The target is a leucine-rich repeat-containing protein from Paenibacillaceae.

Target sequence: MLGQLVNLRTLELEEVSLSNLEFLRNCPNLQRVKLKDSSIQDASALAMLESLHSLELSGCPNLGKLEELGKSASLRKITASFAQFALLKDRFDRKIDFSTITGSMTDEEDEIWYAYLKS

Starting nanobody, numbered sequentially along its chain: QVQLVESGGGLAKPGGSLRLSCVATGTVPLILNAGWYRQAPGKDRELVAEISDDGRANYADSVKGRFTISRDDAKNAVYLQMSDLKSEDTAVYYCNILALTLFGTRARTSSYWGQGTRVTVSS

Structure prediction before any mutation:
Amino acid sequence: MLGQLVNLRTLELEEVSLSNLEFLRNCPNLQRVKLKDSSIQDASALAMLESLHSLELSGCPNLGKLEELGKSASLRKITASFAQFALLKDRFDRKIDFSTITGSMTDEEDEIWYAYLKS
Amino acid sequence: QVQLVESGGGLAKPGGSLRLSCVATGTVPLILNAGWYRQAPGKDRELVAEISDDGRANYADSVKGRFTISRDDAKNAVYLQMSDLKSEDTAVYYCNILALTLFGTRARTSSYWGQGTRVTVSS
Repeated sequence: MLGQLVNLRTLELEEVSLSNLEFLRNCPNLQRVKLKDSSIQDASALAMLESLHSLELSGCPNLGKLEELGKSASLRKITASFAQFALLKDRFDRKIDFSTITGSMTDEEDEIWYAYLKS
Repeated sequence: QVQLVESGGGLAKPGGSLRLSCVATGTVPLILNAGWYRQAPGKDRELVAEISDDGRANYADSVKGRFTISRDDAKNAVYLQMSDLKSEDTAVYYCNILALTLFGTRARTSSYWGQGTRVTVSS
């Protein structure tokens, strides 16, 4: 059963409500994770994925412990809301590709985001 | 294509016990998480209990110590043992199963819900 999961490169979670993402321990080779319309109390297991390159968040305002993503050595691209971008932008020892923001931004928020993109 | 069949509801007295069962029919690839939700008249649906693929359970505070969730992956079944029932437990109980479907190196989750089973606790 679990042997098939080691080959996974992409995982999409949609409309889920979970306490945690500990099942990701079975998917060590994931490179891309998409979360849509989901709520997760403790999302920190995402930071434990050694190959995770890209994370896409859409409609997910309630992702707990998302700041732990700063511990990921592999993550390079994040699609997120402005609130999630603001939480995460200074948590990595490298520049992350935040070129896509979901939802709307105020003029002030857009200015902060644009300054990050140019840095 | 996947359908959840719930059973075990009914009428109970305060302090009594009931055991709810939820069985998935059809081809279910991998169950990641399962849970029981309930909805009392005029209220929002709320989580009662959930159980992960490694057997770790989480409970709403209102039922902790009284209810026990379990799963039997060989039968594609999820159970809720309800003990020390109270009138506040009266609701329609819904089973929810989160399953993983594989497409080569890609996977997508699907959420399945039962039709609901009524539990009534009254003197």

All structures and binding effects here are computed predictions, not measurements.

## Step 1: D53E/T105S

The binder's D53, in CDR2, forms a salt bridge with target R25 and a hydrogen bond with N26. Its T105, in CDR3, pairs backbone to backbone with target R9 and T10. With D53E/T105S, predicted affinity is roughly maintained.

Both replacements preserve those bonds, and E53 also reaches target L2 and F23. The similar chemistry probably explains the tie, and the starting design stays.

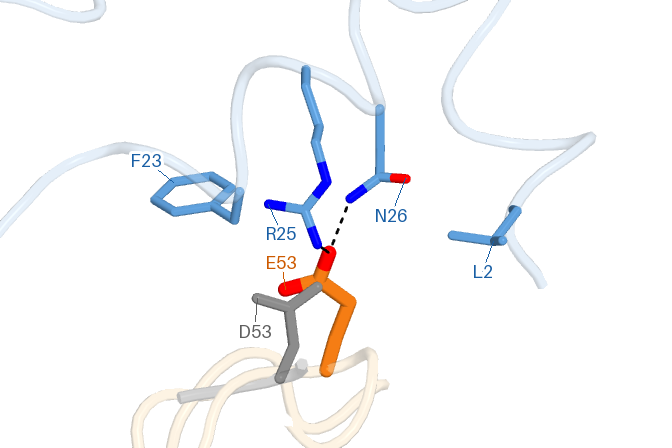
D53E, with the old side chain in gray, the new one in orange, and target L2, F23, R25 and N26 in blue. Throughout, dashed lines are the polar contacts of just the one model drawn; some don't hold up in repeat predictions, and the text doesn't count them.

## Step 2: T109W

In CDR3, T109 hydrogen-bonds to the target backbone at E12 and E14 and rests against L13. T109W renders the binder less potent in the prediction.

Tryptophan reaches target L18 and F23 but loses the bond to E14. The extra hydrophobic contact apparently cannot replace a small residue with a hydroxyl.

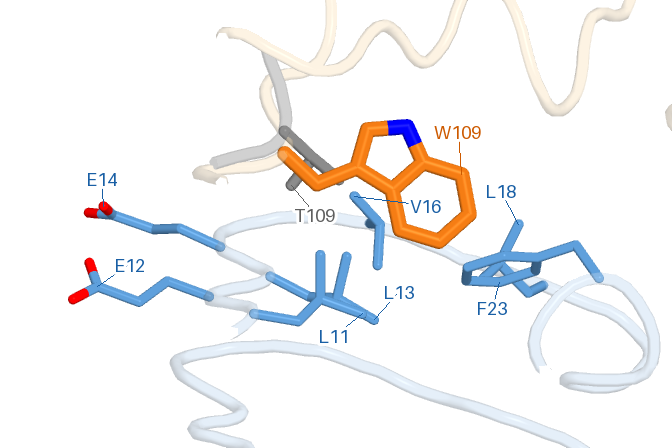
T109W among target E12, L13, E14, L18 and F23.

## Step 3: D53F

This mutation puts an aromatic ring in place of the aspartate that bonds with target R25 and N26. Bearing D53F, the binder is expected to bind about as strongly as before.

F53 lies against target L2, L5 and N26, so nonpolar contact may offset the lost salt bridge. The mutation is not kept.

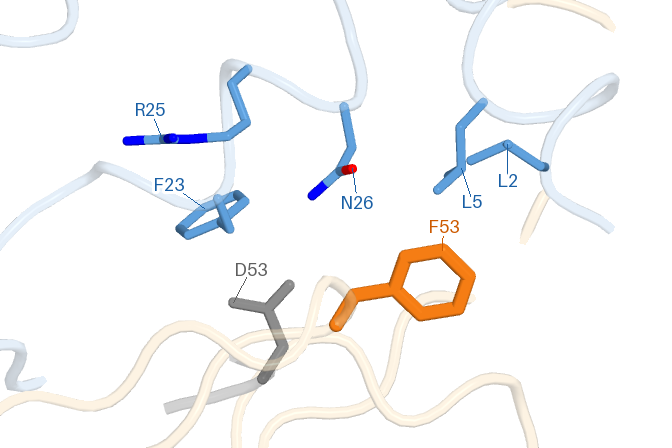
D53F near target L2, L5, R25 and N26.

## Step 4: T105H

Besides pairing through its backbone, the binder's T105 leans on target R9. Under T105H, predicted affinity holds about steady.

Histidine keeps these contacts and adds a hydrogen bond to the backbone of target N7, while binder L30 and E50 let go of target M1 and S19. Backbone bonds need no particular side chain, which may explain the tolerance. The starting design remains the best so far.

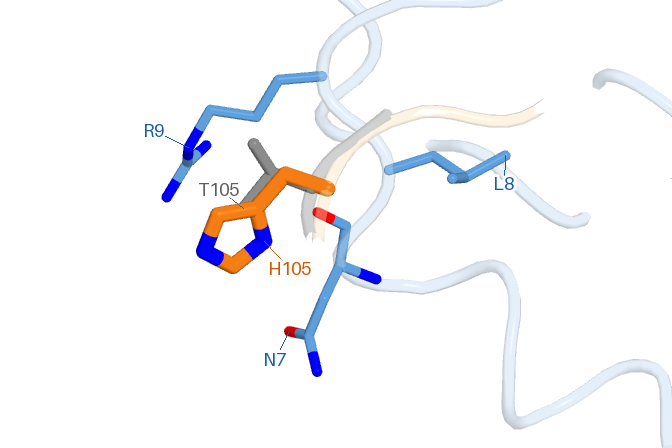
T105H beside target N7, L8 and R9.

## Step 5: D53K/A107V/S111N

In CDR3, A107 sits against target L8 and pairs with the backbone of T10 and E12, while binder S111 only grazes target E15. D53K reverses the charge facing target R25. With all three mutations, predicted affinity is much worse.

The binder shifts, leaving K53 and N111 without stable partners. V107 touches target L11 and L13 but loses the bond to T10. Charge repulsion or a branched side chain crowding the paired strands could each be responsible.

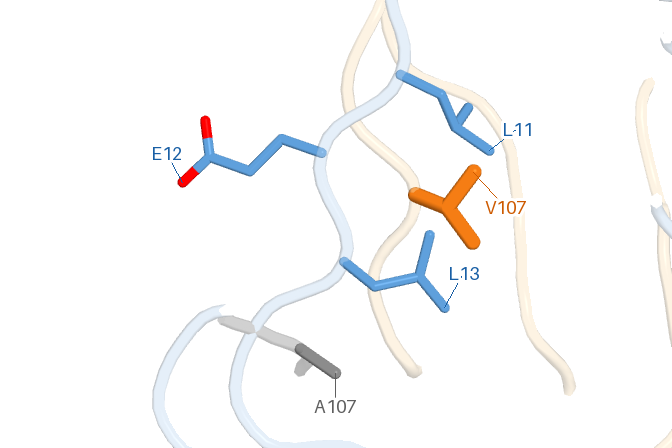
A107V by target L11, E12 and L13, with the old binder overlaid on the new pose.

## Step 6: T109S

Serine removes a methyl group from binder T109, which lies along target E12, L13 and E14. T109S renders the binder more potent in the model, giving a new best design so far.

S109 keeps the same contacts, including the E14 bond that tryptophan lost. Nearby, binder L100 gains target L11 and binder L102 leaves target L8. Keeping the hydroxyl with less bulk may let the loop settle better, though the contacts offer no clear explanation.

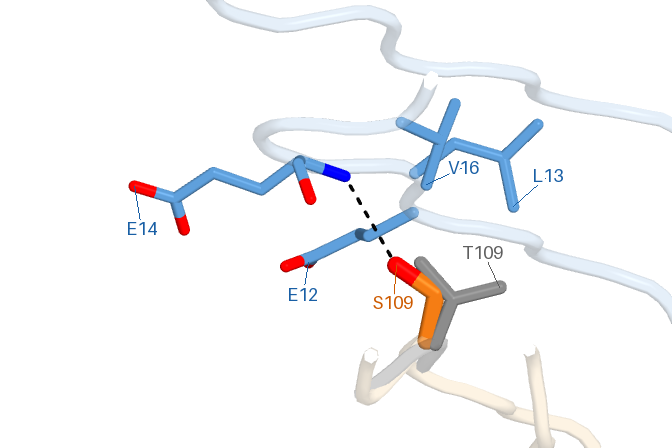
T109S alongside target E12, L13, E14 and V16.

## Step 7: L30S/T105F/A107M

In CDR1, L30 covers target M1, L2 and L5, while binder T105 and A107 follow the target from L8 to E12. Bearing L30S/T105F/A107M, the binder is predicted to bind far less strongly.

F105 and M107 keep their backbone bonds and touch more of the target, but S30 has no lasting contact and the pose moves. Losing the hydrophobic leucine and enlarging residue 107 are both plausible causes.

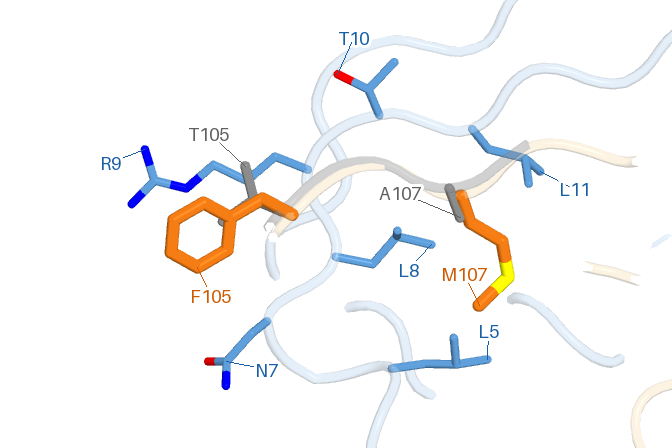
A107M and T105F with target L5, N7, L8, R9 and L11.

## Step 8: L30F/R106W/A107D

The binder's L30 touches the target's N-terminal residues, its R106 rests on target T10, and its A107 meets target L8. Under L30F/R106W/A107D, computed affinity drops sharply.

No reliable pose emerges, so there are no new contacts to read. Aspartate would plausibly pay for burying its charge near the target's leucines, but the aromatic replacements may contribute too.

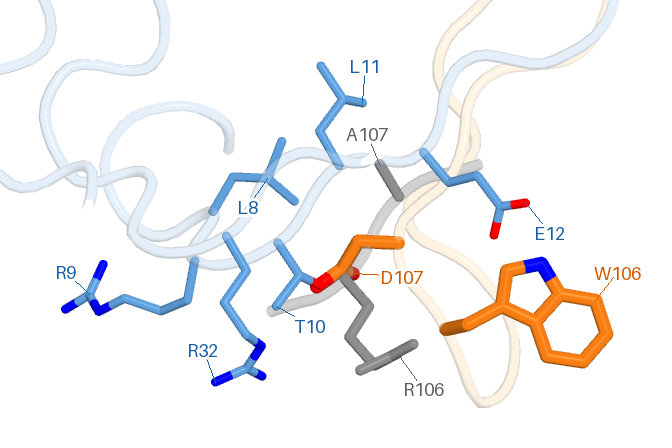
A107D and R106W with target L8, T10, E12 and R32.

## Step 9: E50S/R106M/A107N

E50, in CDR2, has no stable target partner at this stage, whereas binder R106 and A107 lie against target T10 and L8. With E50S/R106M/A107N, predicted affinity worsens greatly.

Again the binder cannot be placed with confidence. A larger polar residue may fit poorly at 107, although the loss of arginine at 106 is also shared with the previous step.

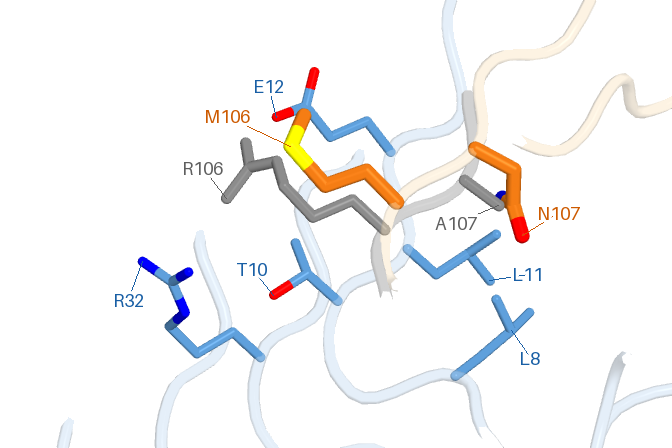
A107N and R106M with target L8, T10, L11 and E12.

## Step 10: D53L/L98M

Binder D53 now touches target L2 as well as pairing with R25. L98, in CDR3, contacts target V16 and L18. D53L/L98M renders the binder more potent by prediction, and both mutations join S109 in the best design so far.

L53 meets target F23, and M98 retains V16. In CDR1, P29 gains target Q4, L30 gains target F23, and N33 bonds to the backbone of target S17, while some earlier contacts lapse. A hydrophobic partner for F23 may help, but neither mutation is tested alone.

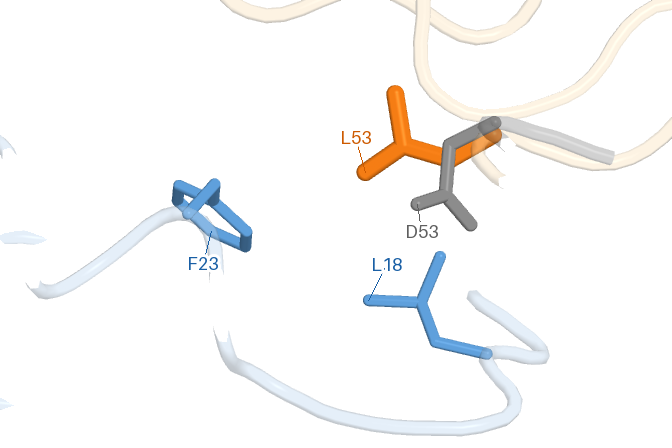
D53L by target L18 and F23, with the old binder overlaid on the new pose.

## Step 11: L102F

In CDR3, L102 rests on Q4 in a target helix. Bearing L102F, the binder is expected to bind less strongly.

The ring adds target L5 and L8, but CDR1 rearranges: P29 loses target Q4, and L30 trades target L2 and F23 for M1 and L5. The larger residue may disturb the neighboring loop's fit.

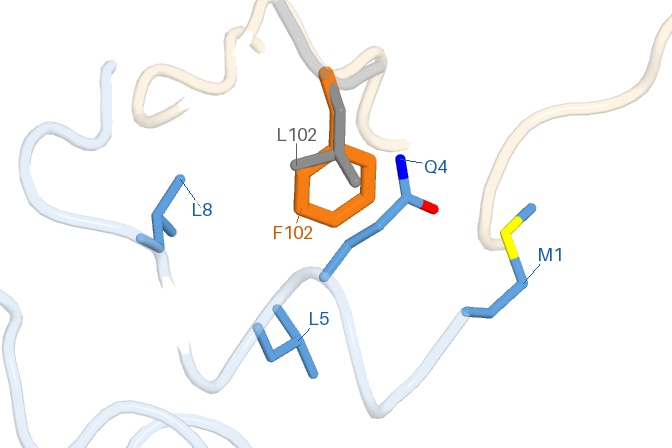
L102F against target M1, Q4, L5 and L8.

## Step 12: L53M/L102A/S109I

Binder L53 and L102 touch target F23 and Q4 respectively, and binder S109 bonds to the target backbone at E12 and E14. Under L53M/L102A/S109I, modelled affinity falls steeply.

The pose changes, and M53 and A102 only brush the target. I109 has backbone bonds to target E12 and E14 and contacts L11, L13 and F23. Its bulk may displace the binder, though the weakened contacts at 53 and 102 could matter as much.

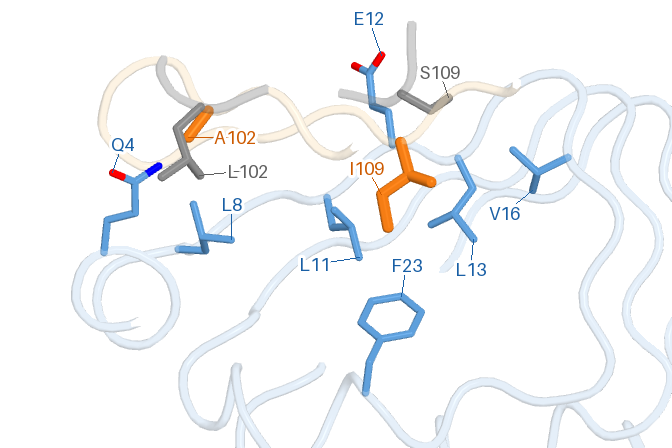
S109I and L102A with target Q4, L8, L11, L13 and F23.

## Step 13: N33D/R108K/S109T

Binder N33 and S109 hydrogen-bond to the backbone of target S17 and E14 respectively, and binder R108 forms a salt bridge with target E12. With N33D/R108K/S109T, predicted affinity is far worse.

The S17 and E14 hydrogen bonds disappear, and K108 moves its salt bridge to target E14. Restoring threonine undoes an earlier gain, and aspartate lacks asparagine's hydrogen-bond donor, so several costs probably add up.

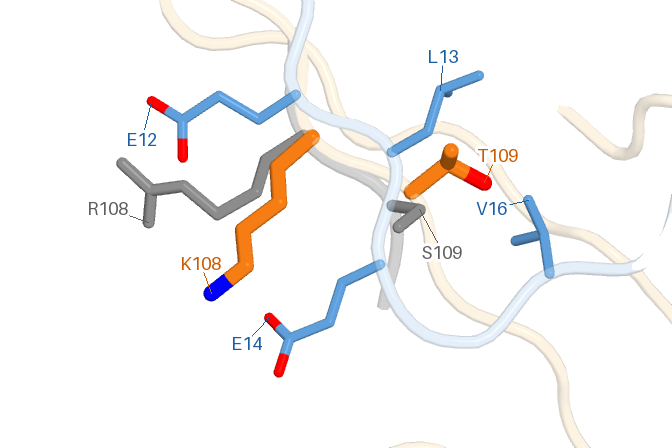
S109T and R108K along target E12, L13, E14 and V16.

## Step 14: L30I/L32W

In CDR1, L30 contacts target L2 and F23, while its neighbor L32 only skims target L13, V16 and L18. L30I/L32W renders the binder less potent in the prediction.

W32 reaches target L11, F23, L24 and C27 and bonds to N26, while I30 touches target M1. However, the binder moves, losing bonds to target S17 and S19 and bringing its R56 near the like-charged target R25. Accommodating tryptophan may cost more than it returns.

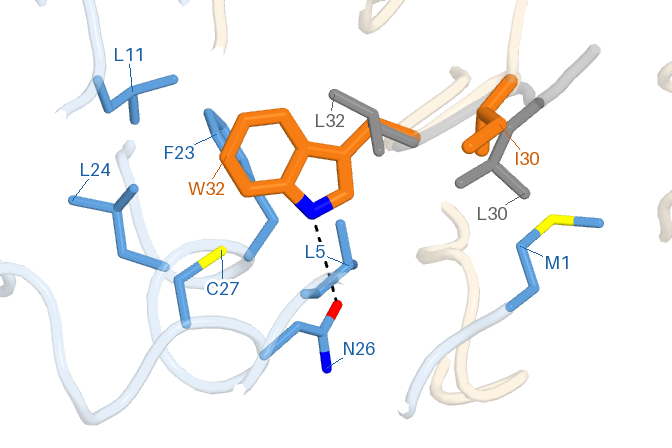
L32W and L30I with target M1, L11, F23 and N26, the old binder overlaid on the new pose.

## Step 15: P29L/L30M/L53Y

Binder P29 lies against target Q4 and L5, and binder L30 and L53 share target F23. Bearing P29L/L30M/L53Y, the binder is predicted to bind more strongly, and all three mutations are carried forward.

L29 keeps proline's partners and M30 stays on F23. Y53 nestles against target L18 and F23 and hydrogen-bonds to N20 and to the backbone of N20, E22 and F23. Binder D54 also gains a bond to N20. Tyrosine's ring and hydroxyl seem well matched to this partly polar patch, though the CDR1 mutations may share the credit.

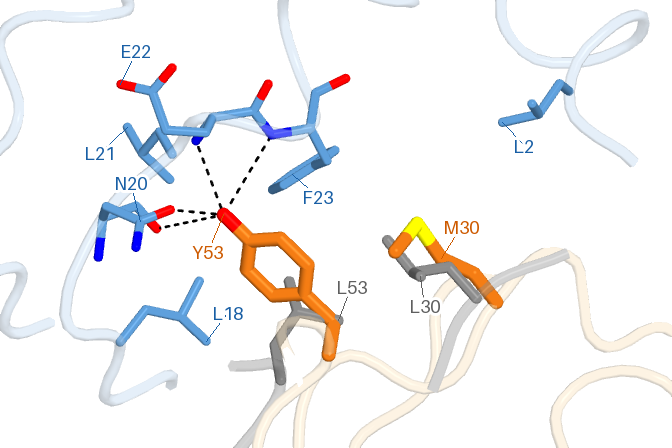
L53Y and L30M around target L18, N20, E22 and F23.

## Step 16: T105E/A107Q

Binder T105 and A107 hold the backbone pairing with target R9, T10 and E12. Under T105E/A107Q, predicted affinity goes down sharply.

E105 loses stable contact, despite the prospect of a salt bridge with target R9. Q107 retains target L8 and E12 but not T10. The pairing seems to fray, perhaps because glutamine is too large, although glutamate's effect cannot be separated.

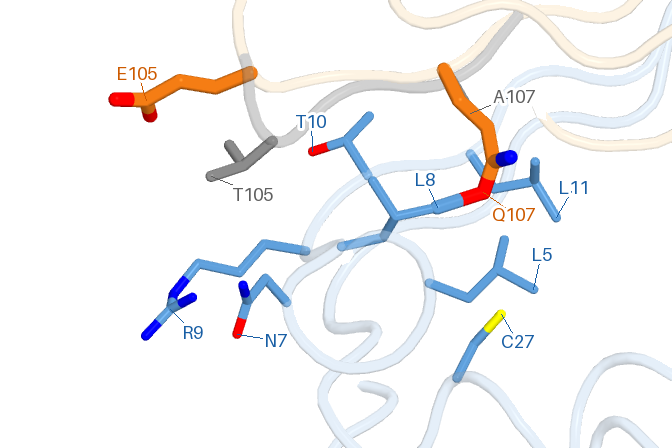
A107Q and T105E near target L8, R9, T10 and L11.

## What this target wants

The best design overall comes from step 15. It carries P29L/L30M/D53Y/L98M/T109S and is predicted to bind far better than the start, with a confidently modelled interface.

Final sequence: QVQLVESGGGLAKPGGSLRLSCVATGTVLMILNAGWYRQAPGKDRELVAEISYDGRANYADSVKGRFTISRDDAKNAVYLQMSDLKSEDTAVYYCNIMALTLFGTRARSSSYWGQGTRVTVSS

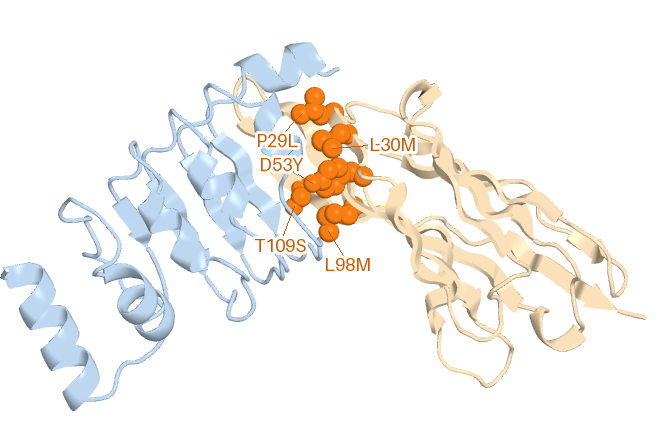
The final complex, with the target in pale blue, the binder in pale orange and the mutated side chains as orange spheres.

The predictions favor a binder whose CDR3 residues 105 to 109 run along target R9 to E14, held by hydrogen bonds to the backbone. Binder position 105 accepts threonine, serine or histidine, while 109 does best with serine's small size and hydroxyl. Arginines at 106 and 108 complement target E12. Alanine is the safest choice at 107: every design replacing it fares far worse, though always with other mutations present.

Beside this strand, the predictions favor hydrophobic binder residues at 29, 30, 32 and 102 for target Q4, L5 and F23, and at 98 and 100 for target V16 and L11. Binder N33 supplies a bond to the target backbone at S17. Position 53 tolerates several chemistries, but the best design has tyrosine, which both covers target F23 and bonds to the adjoining backbone.

The main thing to avoid is bulk that disrupts existing contacts. Tryptophan at 109, phenylalanine at 102 and tryptophan at 32 (alongside L30I) all touch more of the target, yet each of those designs is predicted to bind less well.